# Fitting an antibody to the helix and strand edge of an HMA domain

The surface covered by this antibody comprised a helix, the β-strand beside it, and a short helical turn leading into the rest of the sheet. It belonged to an HMA domain-containing protein from Methylobacteriaceae. All structures were computer models, and all binding effects were predicted from them rather than measured.

Target sequence: MVRYKVEKMGCGGCAKGVTRAVLGVEPEARVDIDLGAKLVTVSGAGGPAERIARAITAAGYPAEPLPAAA

Starting antibody Fv: VH: QVQLVESGGGVVRPGRSLRLSCAASGFTFSEYSMNWVRQAPGKGLEWVAYISSLSDNIYYRDSVKGRFTISRDDSKNTLYLQMNSLRTEDTAVYYCARLRSITVKPKDNDDDDDVWGLGTTVTVSS VL: DIVMTQSPLSLSVTPGEPASISCRSSQSLDEDDDFALLDWYLQKPGHSPQLLIYLASNRASGVPDRFSGSGSGTEYTLKISRVEAEDVGVYYCMQHWEFPLTFGQGTKLEIK

The two are predicted to dock like this:
Amino acid sequence: MVRYKVEKMGCGGCAKGVTRAVLGVEPEARVDIDLGAKLVTVSGAGGPAERIARAITAAGYPAEPLPAAA
Amino acid sequence: QVQLVESGGGVVRPGRSLRLSCAASGFTFSEYSMNWVRQAPGKGLEWVAYISSLSDNIYYRDSVKGRFTISRDDSKNTLYLQMNSLRTEDTAVYYCARLRSITVKPKDNDDDDDVWGLGTTVTVSS
Amino acid sequence: DIVMTQSPLSLSVTPGEPASISCRSSQSLDEDDDFALLDWYLQKPGHSPQLLIYLASNRASGVPDRFSGSGSGTEYTLKISRVEAEDVGVYYCMQHWEFPLTFGQGTKLEIK
């Protein structure tokens, strides 16, 4: 799983837009969103983290993958 | 077993301070954002404050801004609420809560539900 | 702030009969998507709140199937198909579309 920081994700509408972007490139993935934290966690993705980050960014929400937890 | 245990409540006069603690066990505390929710006697639930898992985002209800400070110490698995300049309207049971995130997944594959403590009572009276 | 309005505020039900609780939000919680950012809680007497329904219609773990949630936009409903004595308590809806998080006023369910 990979976590993405999405600083522009400010409300439920943004959360839905981000979710749609992720599922557009990874339709079998699980998406967990913490709006307050500006965090999107994607589990069960088959492709590289950069593809997901580009999809979220292309939807209008610049996204940066976070490093794996130590 | 997943558990949250609040402490630090008490009876104080207006204008005084209290610090609430919430000890977490049975889960990786540092991975979760945390909330305080309160309930005045005979009243409904009222969200008070939120701190993100990374501690980089903090929100308060308007009525406590500038008076209350939420914080966390991940090395101690503990959430805090510093309550300054207490008012009679702050009288409530205070719950520590790990609220469920927004989860979108293939059907029937979600096992992260809310965790609530039992609450600690704060009474502010003259 | 999003205002959540519940009705009725109090409900007295004969055991085995259905119950229905409404929650209205001051703005939409779903914006044309398949999920709404609305949860339902039960607070039993002397207990902390427990999650019943998340995203308007999904039952939380361990919640009996007599509980169901529905709704979209600004209108949401919690239904109990057959009320049991253990269902007594106060029911709250909560939105998490935006901060501050807000609850409805609560609906007290009692047994006749």
């Amino acid at each position: 799983m990979v976590r993405y920081k999405v600083e522009k994700m400010g409300c439920g509408g943004c959360a839905k837009g981000v979710t749609r972007a992720v599922l557009g490139v990874e339709p079998e993935a699980r998406v967990d969103i913490d709006l307050g934290a500006k965090l999107v966690t994607v589990s069960g993705a088959g492709g590289p983290a950069e593809r997901i980050a580009r999809a979220i960014t292309a939807a209008g929400y610049p996204a940066e993958p976070l490093p794996a937890a130590a | 077993q997943v558990q949250l245990v609040e402490s630090g409540g008490g009876v104080v006069r207006p204008g005084r301070s209290l610090r609430l603690s919430c000890a977490a066990s049975g889960f990786t505390f540092s991975e979760y954002s945390m909330n305080w929710v309160r309930q005045a006697p005979g009243k409904g639930l009222e969200w008070v404050a939120y701190i993100s898992s990374l501690s980089d985002n903090i929100y308060y209800r308007d009525s406590v801004k500038g008076r209350f400070t939420i914080s966390r110490d991940d090395s101690k698995n503990t959430l805090y609420l510093q309550m300054n300049s207490l008012r009679t309207e702050d009288t409530a049971v205070y719950y520590c809560a790990r609220l469920r995130s927004i989860t979108v997944k293939p059907k029937d594959n979600d096992d992260d539900d809310d965790v609530w403590g039992l609450g600690t009572t704060v009474t502010v009276s003259s | 702030d999003i205002v959540m309005t519940q009705s009725p505020l109090s409900l007295s039900v004969t055991p085995g009969e259905p119950a229905s609780i409404s929650c209205r939000s001051s703005q939409s919680l779903d914006e044309d998507d398949d999920f709404a950012l609305l949860d339902w809680y039960l607070q039993k007497p002397g207990h902390s709140p427990q999650l019943l329904i998340y995203l308007a219609s999904n039952r939380a773990s361990g919640v009996p199937d007599r509980f169901s949630g529905s709704g979209s936009g600004t209108e949401y409903t919690l239904k109990i198909s057959r009320v049991e004595a253990e269902d007594v308590g106060v029911y709250y809806c909560m939105q998490h579309w935006e901060f501050p998080l807000t609850f409805g006023q609560g609906t007290k369910l009692e047994i006749k």

Antibody residues carry H: for the heavy chain or L: for the light chain, and target residues have no prefix. Numbering is sequential along each chain. Each mutant was built from and compared with the template, the best design up to that point.

## The strands beneath CDR-H2 and CDR-H3

Modeling suggested that, with H:Lys105→Ser, the antibody roughly retained its affinity, so the template was unchanged. Both side chains rested against Arg30, and removing a positive charge beside that arginine brought no evident benefit.

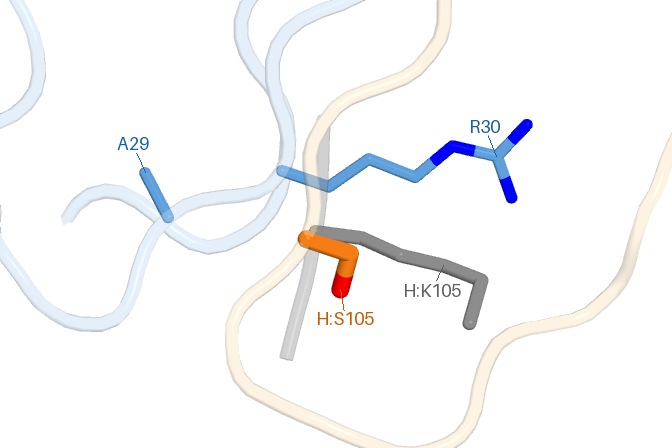
H:Lys105→Ser beside Ala29 and Arg30, with the old side chain in gray, the new one in orange and target residues in blue. Dashes in these pictures mark polar contacts in a single prediction; only those that persist from model to model count as bonds in the text.

Compared with the template, the H:Ser53→Glu mutant ranked lower for predicted binding and was dropped. Serine had only grazed Leu39. Glutamate packed against it, while H:Leu54 lost that contact. The new carboxylate also lay near Asp34, where repulsion probably outweighed any packing gain.

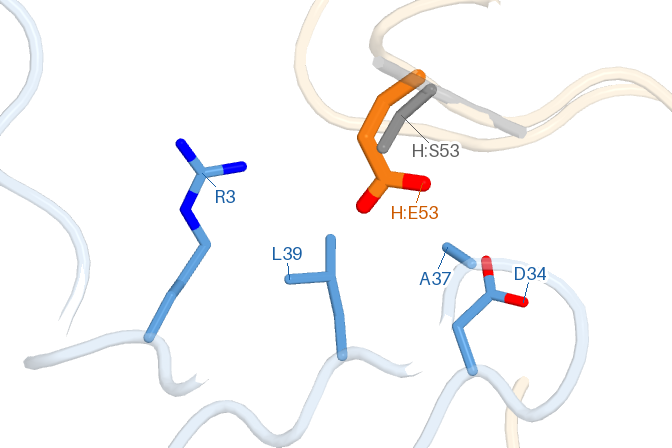
H:Ser53→Glu with Arg3, Asp34, Ala37 and Leu39.

Carrying H:Asn57→Arg + L:Phe99→Ile, the antibody was predicted to bind less readily, and neither mutation was kept. Arginine traded a hydrogen bond to the Gly36 backbone for a salt bridge with Glu7, but also approached the positive Lys5 and Lys38. Isoleucine lost most of the phenylalanine's contact with Gly36. Either change could have been responsible.

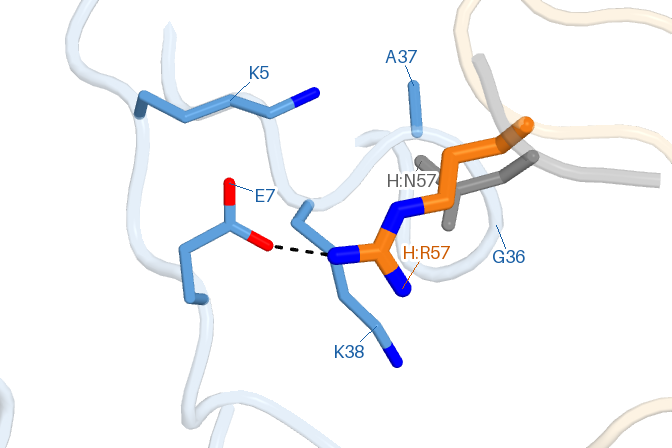
H:Asn57→Arg among Lys5, Glu7, Gly36 and Lys38.

H:Ser101→Asn in CDR-H3 favored binding in the model, and this mutant became the template. Serine had scarcely reached Asp32 and Ile33. The longer asparagine hydrogen-bonded to Asp32 and lay against Ile33 and Asp34, suggesting that a neutral hydrogen-bond donor suited this acidic strand. Elsewhere, H:Tyr59 gained a hydrogen bond to the Gly36 backbone, and L:Asp32 a salt bridge with Lys16.

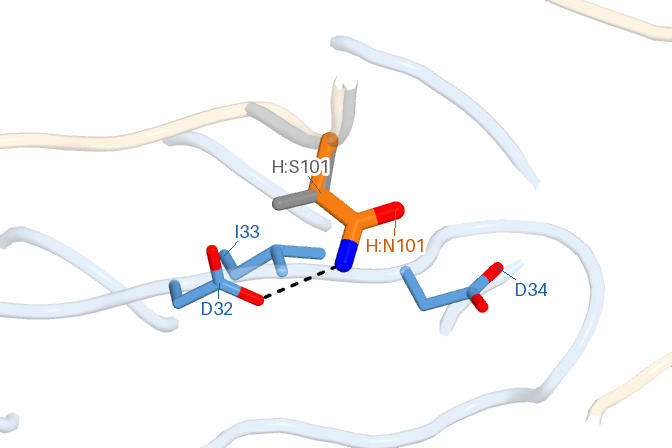
H:Ser101→Asn alongside Asp32, Ile33 and Asp34.

The antibody bearing H:Thr103→Ile + L:Phe99→Tyr was expected to engage the target more tightly than the template, and both mutations were carried forward. Isoleucine gave up threonine's hydrogen bond to Asp32 and packed across Arg30 and Asp32. Tyrosine covered Gly36 as phenylalanine had, while H:Asp110 lost its salt bridge with Arg30. These contacts did not clearly explain the gain.

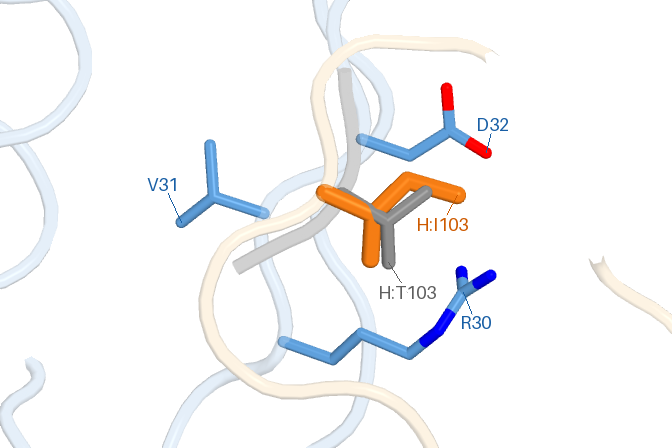
H:Thr103→Ile with Arg30, Val31 and Asp32.

Modeling suggested that, upon H:Asn57→Tyr + H:Lys105→Ser + H:Pro106→Lys, the antibody gained affinity, and all three entered the template. H:Tyr57 hydrogen-bonded to Glu7, whereas asparagine had by then bonded to Lys5, and extended its packing to Lys38. H:Ser105 settled against Arg30. Proline had hardly met the target, but H:Lys106 formed a salt bridge with Glu28 in the loop preceding the strand.

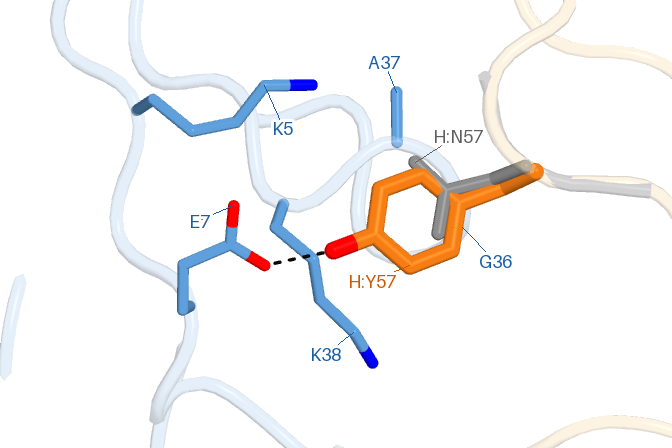
H:Asn57→Tyr among Lys5, Glu7, Gly36 and Lys38.

Against this template, the H:Ile103→Arg + H:Lys106→Val mutant ranked far lower for predicted binding and was discarded. Arginine paired with Asp32 but brought its charge close to Arg30, and valine could not keep the Glu28 salt bridge. Repulsion, the lost charge pair or both may have outweighed the new attraction.

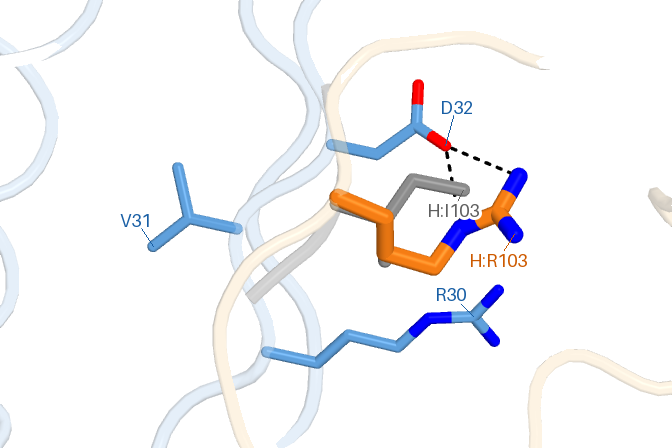
H:Ile103→Arg with Arg30, Val31 and Asp32.

## The Gly36–Ala37 turn and its surroundings

With the reversion H:Tyr57→Asn, the antibody was predicted to bind much as before, so the template kept tyrosine. Asparagine bonded to Lys5 instead of Glu7 and still covered Gly36 and Ala37. Since H:Lys105→Ser had also been neutral earlier, H:Lys106 was the likeliest source of the triple mutant's gain, although it was never tested alone.

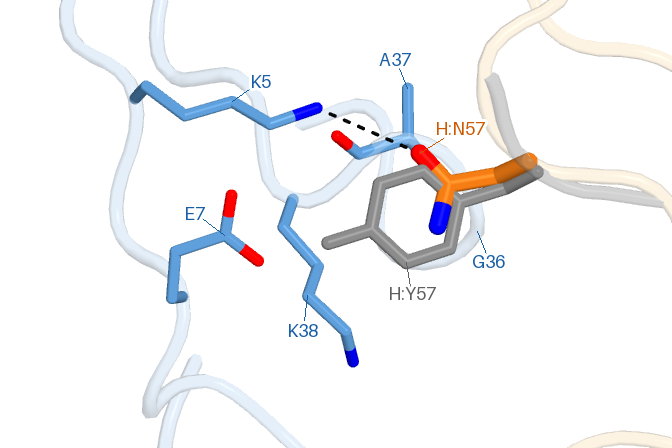
H:Tyr57→Asn near Lys5, Glu7, Gly36 and Ala37.

H:Tyr57→Gln had an essentially neutral influence on modeled binding and was not adopted. Glutamine lost the Glu7 hydrogen bond and the Lys38 contact while remaining on Gly36 and Ala37. Neither lost interaction therefore seemed essential.

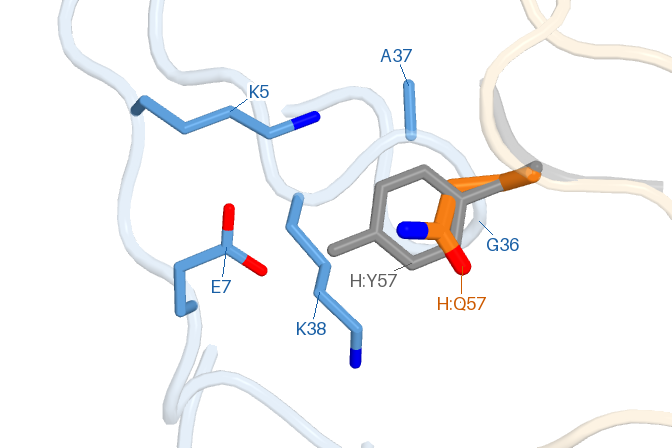
H:Tyr57→Gln near Glu7, Gly36, Ala37 and Lys38.

The antibody bearing H:Ser52→Leu was predicted to engage the target far less tightly than the template and was rejected. Serine had fitted against Ala37. With leucine the pose shifted, and the side chain met Arg3 and Leu39 instead. H:Ser33 lost its hydrogen bond to Asp34, and H:Tyr50 its hold on Gly36 and Ala37. The original pose apparently had no room for the extra bulk.

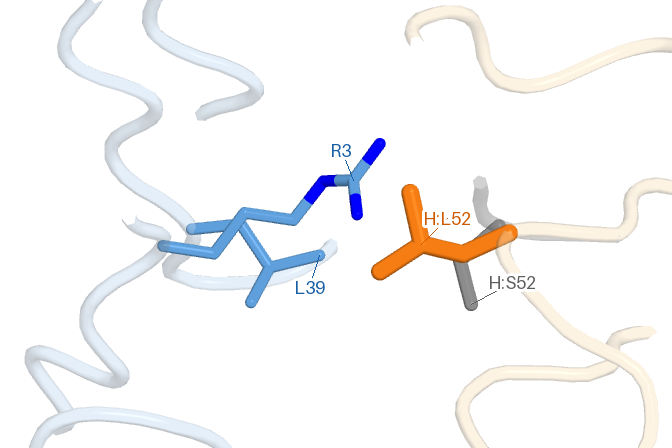
H:Ser52→Leu with Arg3 and Leu39, the old antibody superimposed on the new pose.

Modeling suggested that, with H:Asp56→Ser + H:Ile103→Thr + L:Phe35→Tyr, affinity stayed about level, and the template stood. Serine forfeited the salt bridge with Lys5, while threonine restored a hydrogen bond to Asp32. Tyrosine kept the Lys16 contacts but left Thr19. The effects may each have been small, or may have canceled.

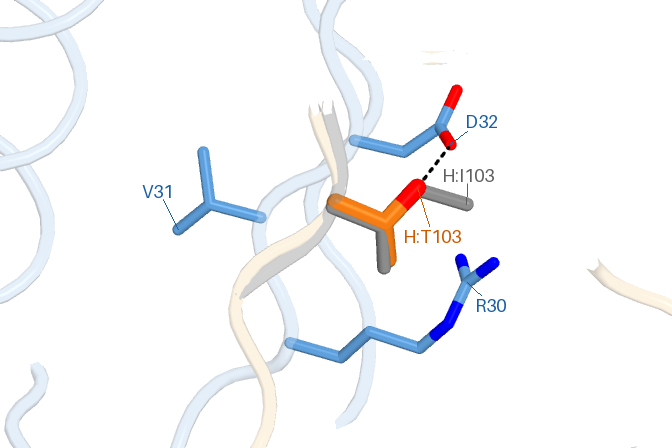
H:Ile103→Thr with Arg30, Val31 and Asp32.

Benchmarked against the template, the H:Tyr50→Ile + H:Tyr59→Leu + H:Ile103→Asn mutant ranked far lower for computed binding and was set aside. The tyrosines had covered Gly36 and hydrogen-bonded to Asp34 and the turn's backbone, and their replacements made almost no contact. Glycine leaves backbone exposed for flat rings to lie on, so losing the rings was plausibly costly. However, H:Asn103 also left Arg30 and bonded to Asp32, while H:Asn101 lost its own bond there.

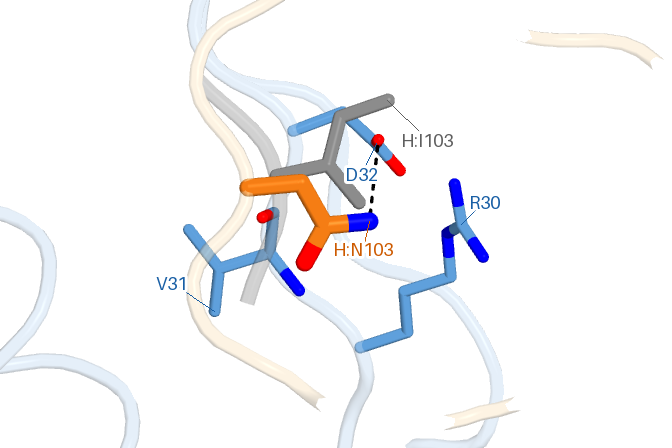
H:Ile103→Asn with Arg30, Val31 and Asp32.

## The helix and the adjoining strand

Carrying H:Val104→Ile, the antibody was expected to bind about as readily as before, and valine stayed. Isoleucine preserved both the packing on Thr19 and the backbone hydrogen bond with Val31, so the site seemed to accommodate an extra carbon without rewarding it.

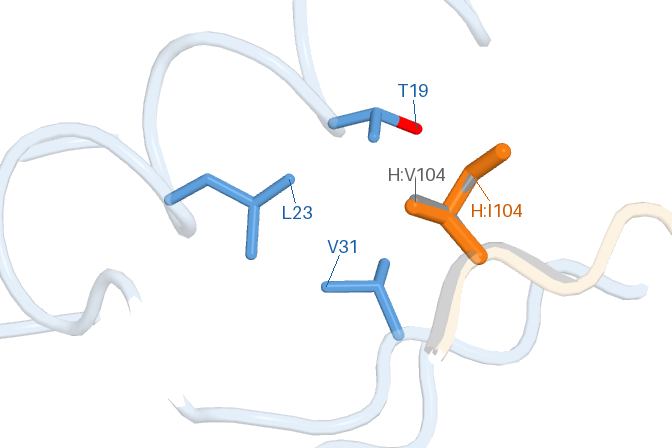
H:Val104→Ile among Thr19, Leu23 and Val31.

H:Ile103→Thr + L:Trp97→Val disfavored binding in the model, and the pair was not retained. Tryptophan had spread over Cys11, Gly12 and Gly13 at the start of the helix, with a backbone hydrogen bond to Gly12. Valine merely brushed Leu35, and L:Leu37 also lost Gly12. Threonine kept Asp32 but not Arg30. Because that threonine had appeared in a neutral mutant, the missing indole was the more probable cause.

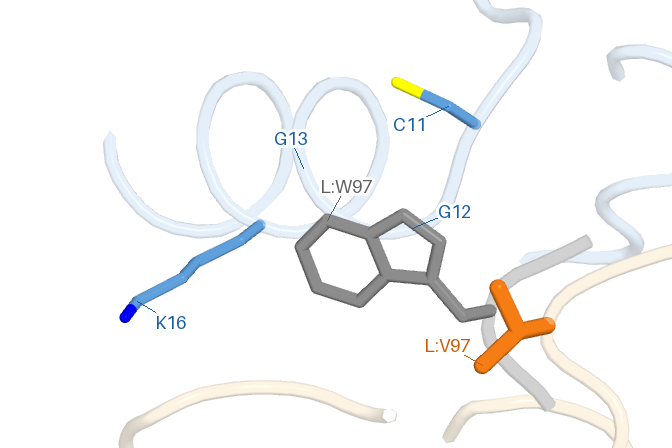
L:Trp97→Val with Cys11, Gly12, Gly13 and Lys16.

The antibody bearing H:Ile102→Glu was predicted to hold the target far less tightly, so isoleucine remained. Glutamate kept the backbone bond with Ile33 and bonded to the Leu35 backbone, but placed its charge near Asp34. H:Ile103 moved from Arg30 and Asp32 toward the helix, and H:Val104 lost Thr19. Repulsion and a displaced loop probably both contributed.

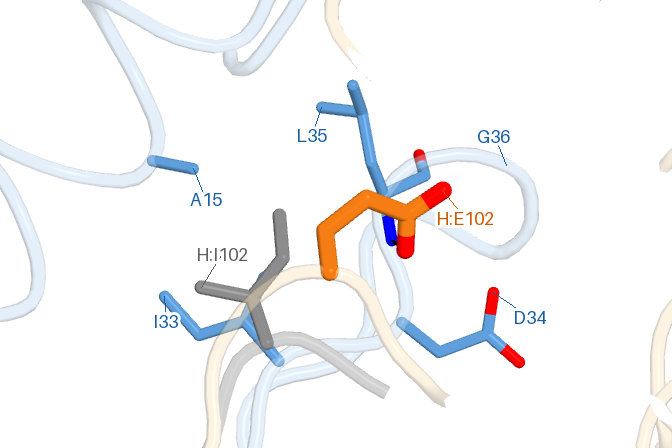
H:Ile102→Glu among Ala15, Ile33, Asp34 and Leu35.

## Across the sheet, from Arg3 to Val31

Modeling suggested that, upon H:Glu31→Asp + H:Leu54→Arg, the antibody kept similar affinity, and the template was unchanged. Glutamate had made no lasting contact, and aspartate only skimmed Arg3. Leucine had grazed Lys5, while arginine came near the like-charged Arg3. Solvent may have screened that repulsion at the rim of the interface.

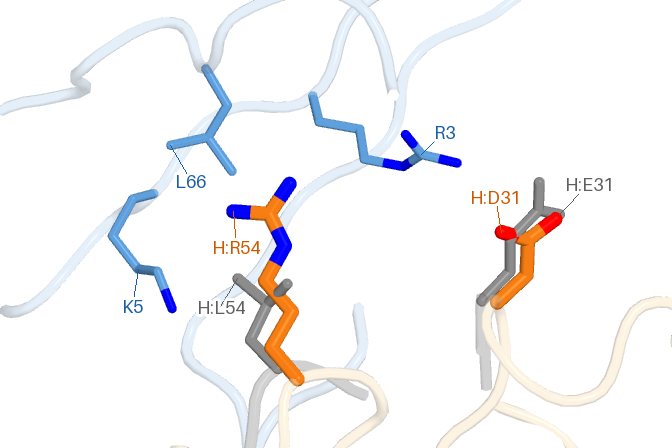
H:Glu31→Asp + H:Leu54→Arg near Arg3, Lys5 and Leu66.

Relative to the template, the H:Tyr57→Ile + H:Asn101→Lys + H:Ile102→Leu mutant ranked far lower for predicted binding and was dropped. H:Ile57 kept its packing without the Glu7 bond, and H:Leu102 kept the backbone bond to Ile33. Lysine lost asparagine's contacts with Asp32 and Asp34, forming no salt bridge despite its complementary charge. This made H:Lys101 the leading suspect, though no mutant isolated it.

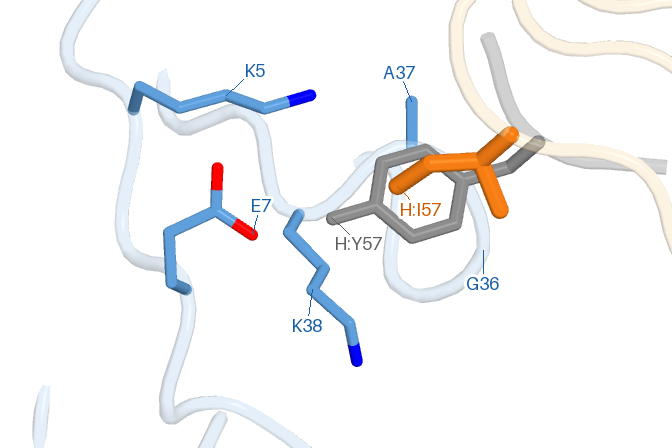
H:Tyr57→Ile near Glu7, Gly36, Ala37 and Lys38.

With H:Val104→Leu, the antibody was predicted to bind less readily, and valine was retained. Leucine still touched Thr19, but the backbone bond with Val31 disappeared, as did the contact between L:Phe35 and Thr19. Valine and isoleucine both branch at the β-carbon, which favors an extended backbone and may explain why they held the strand pairing.

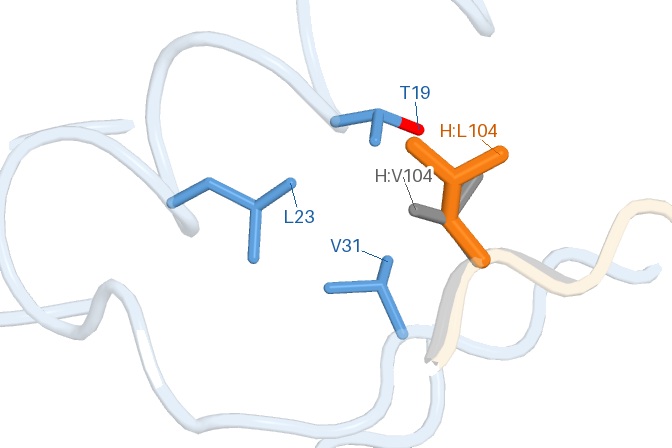
H:Val104→Leu among Thr19, Leu23 and Val31.

## The interface as a whole

The best design carried H:Asn57→Tyr + H:Ser101→Asn + H:Thr103→Ile + H:Lys105→Ser + H:Pro106→Lys + L:Phe99→Tyr. It ranked far above the starting antibody for predicted binding, and its interface was modeled with confidence.

Final sequence: VH: QVQLVESGGGVVRPGRSLRLSCAASGFTFSEYSMNWVRQAPGKGLEWVAYISSLSDYIYYRDSVKGRFTISRDDSKNTLYLQMNSLRTEDTAVYYCARLRNIIVSKKDNDDDDDVWGLGTTVTVSS VL: DIVMTQSPLSLSVTPGEPASISCRSSQSLDEDDDFALLDWYLQKPGHSPQLLIYLASNRASGVPDRFSGSGSGTEYTLKISRVEAEDVGVYYCMQHWEYPLTFGQGTKLEIK

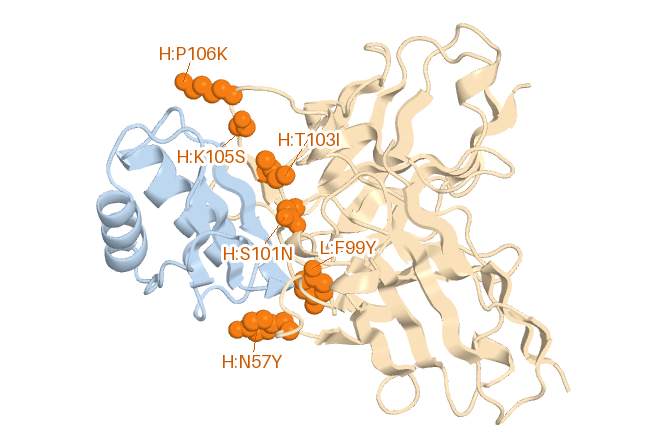
The whole final complex, with the target in pale blue, the antibody in pale orange and side chains that differ from the start as orange spheres.

The predictions favored a CDR-H3 paired with the target's strand through the backbones of H:Ile102 and a β-branched residue at H:104. Asparagine at H:101 gave the clearest individual gain. Isoleucine or threonine served at H:103, and lysine at H:106 probably helped by reaching Glu28.

Around this core, they favored a small residue at H:52 and, on the evidence of combined mutations, aromatic rings over the target's glycines: H:Tyr50, H:Tyr59 and L:Tyr99 on Gly36, and L:Trp97 on Gly12 and Gly13. H:57 accepted tyrosine, asparagine or glutamine.

They disfavored leucine at H:52 or H:104 and glutamate near Asp34, whether at H:53 or H:102. Less certainly, they argued against positive side chains at H:57, H:101 and H:103. Acidic and basic residues sat close together on this surface, so a charge that reached one partner could easily be repelled by its neighbor.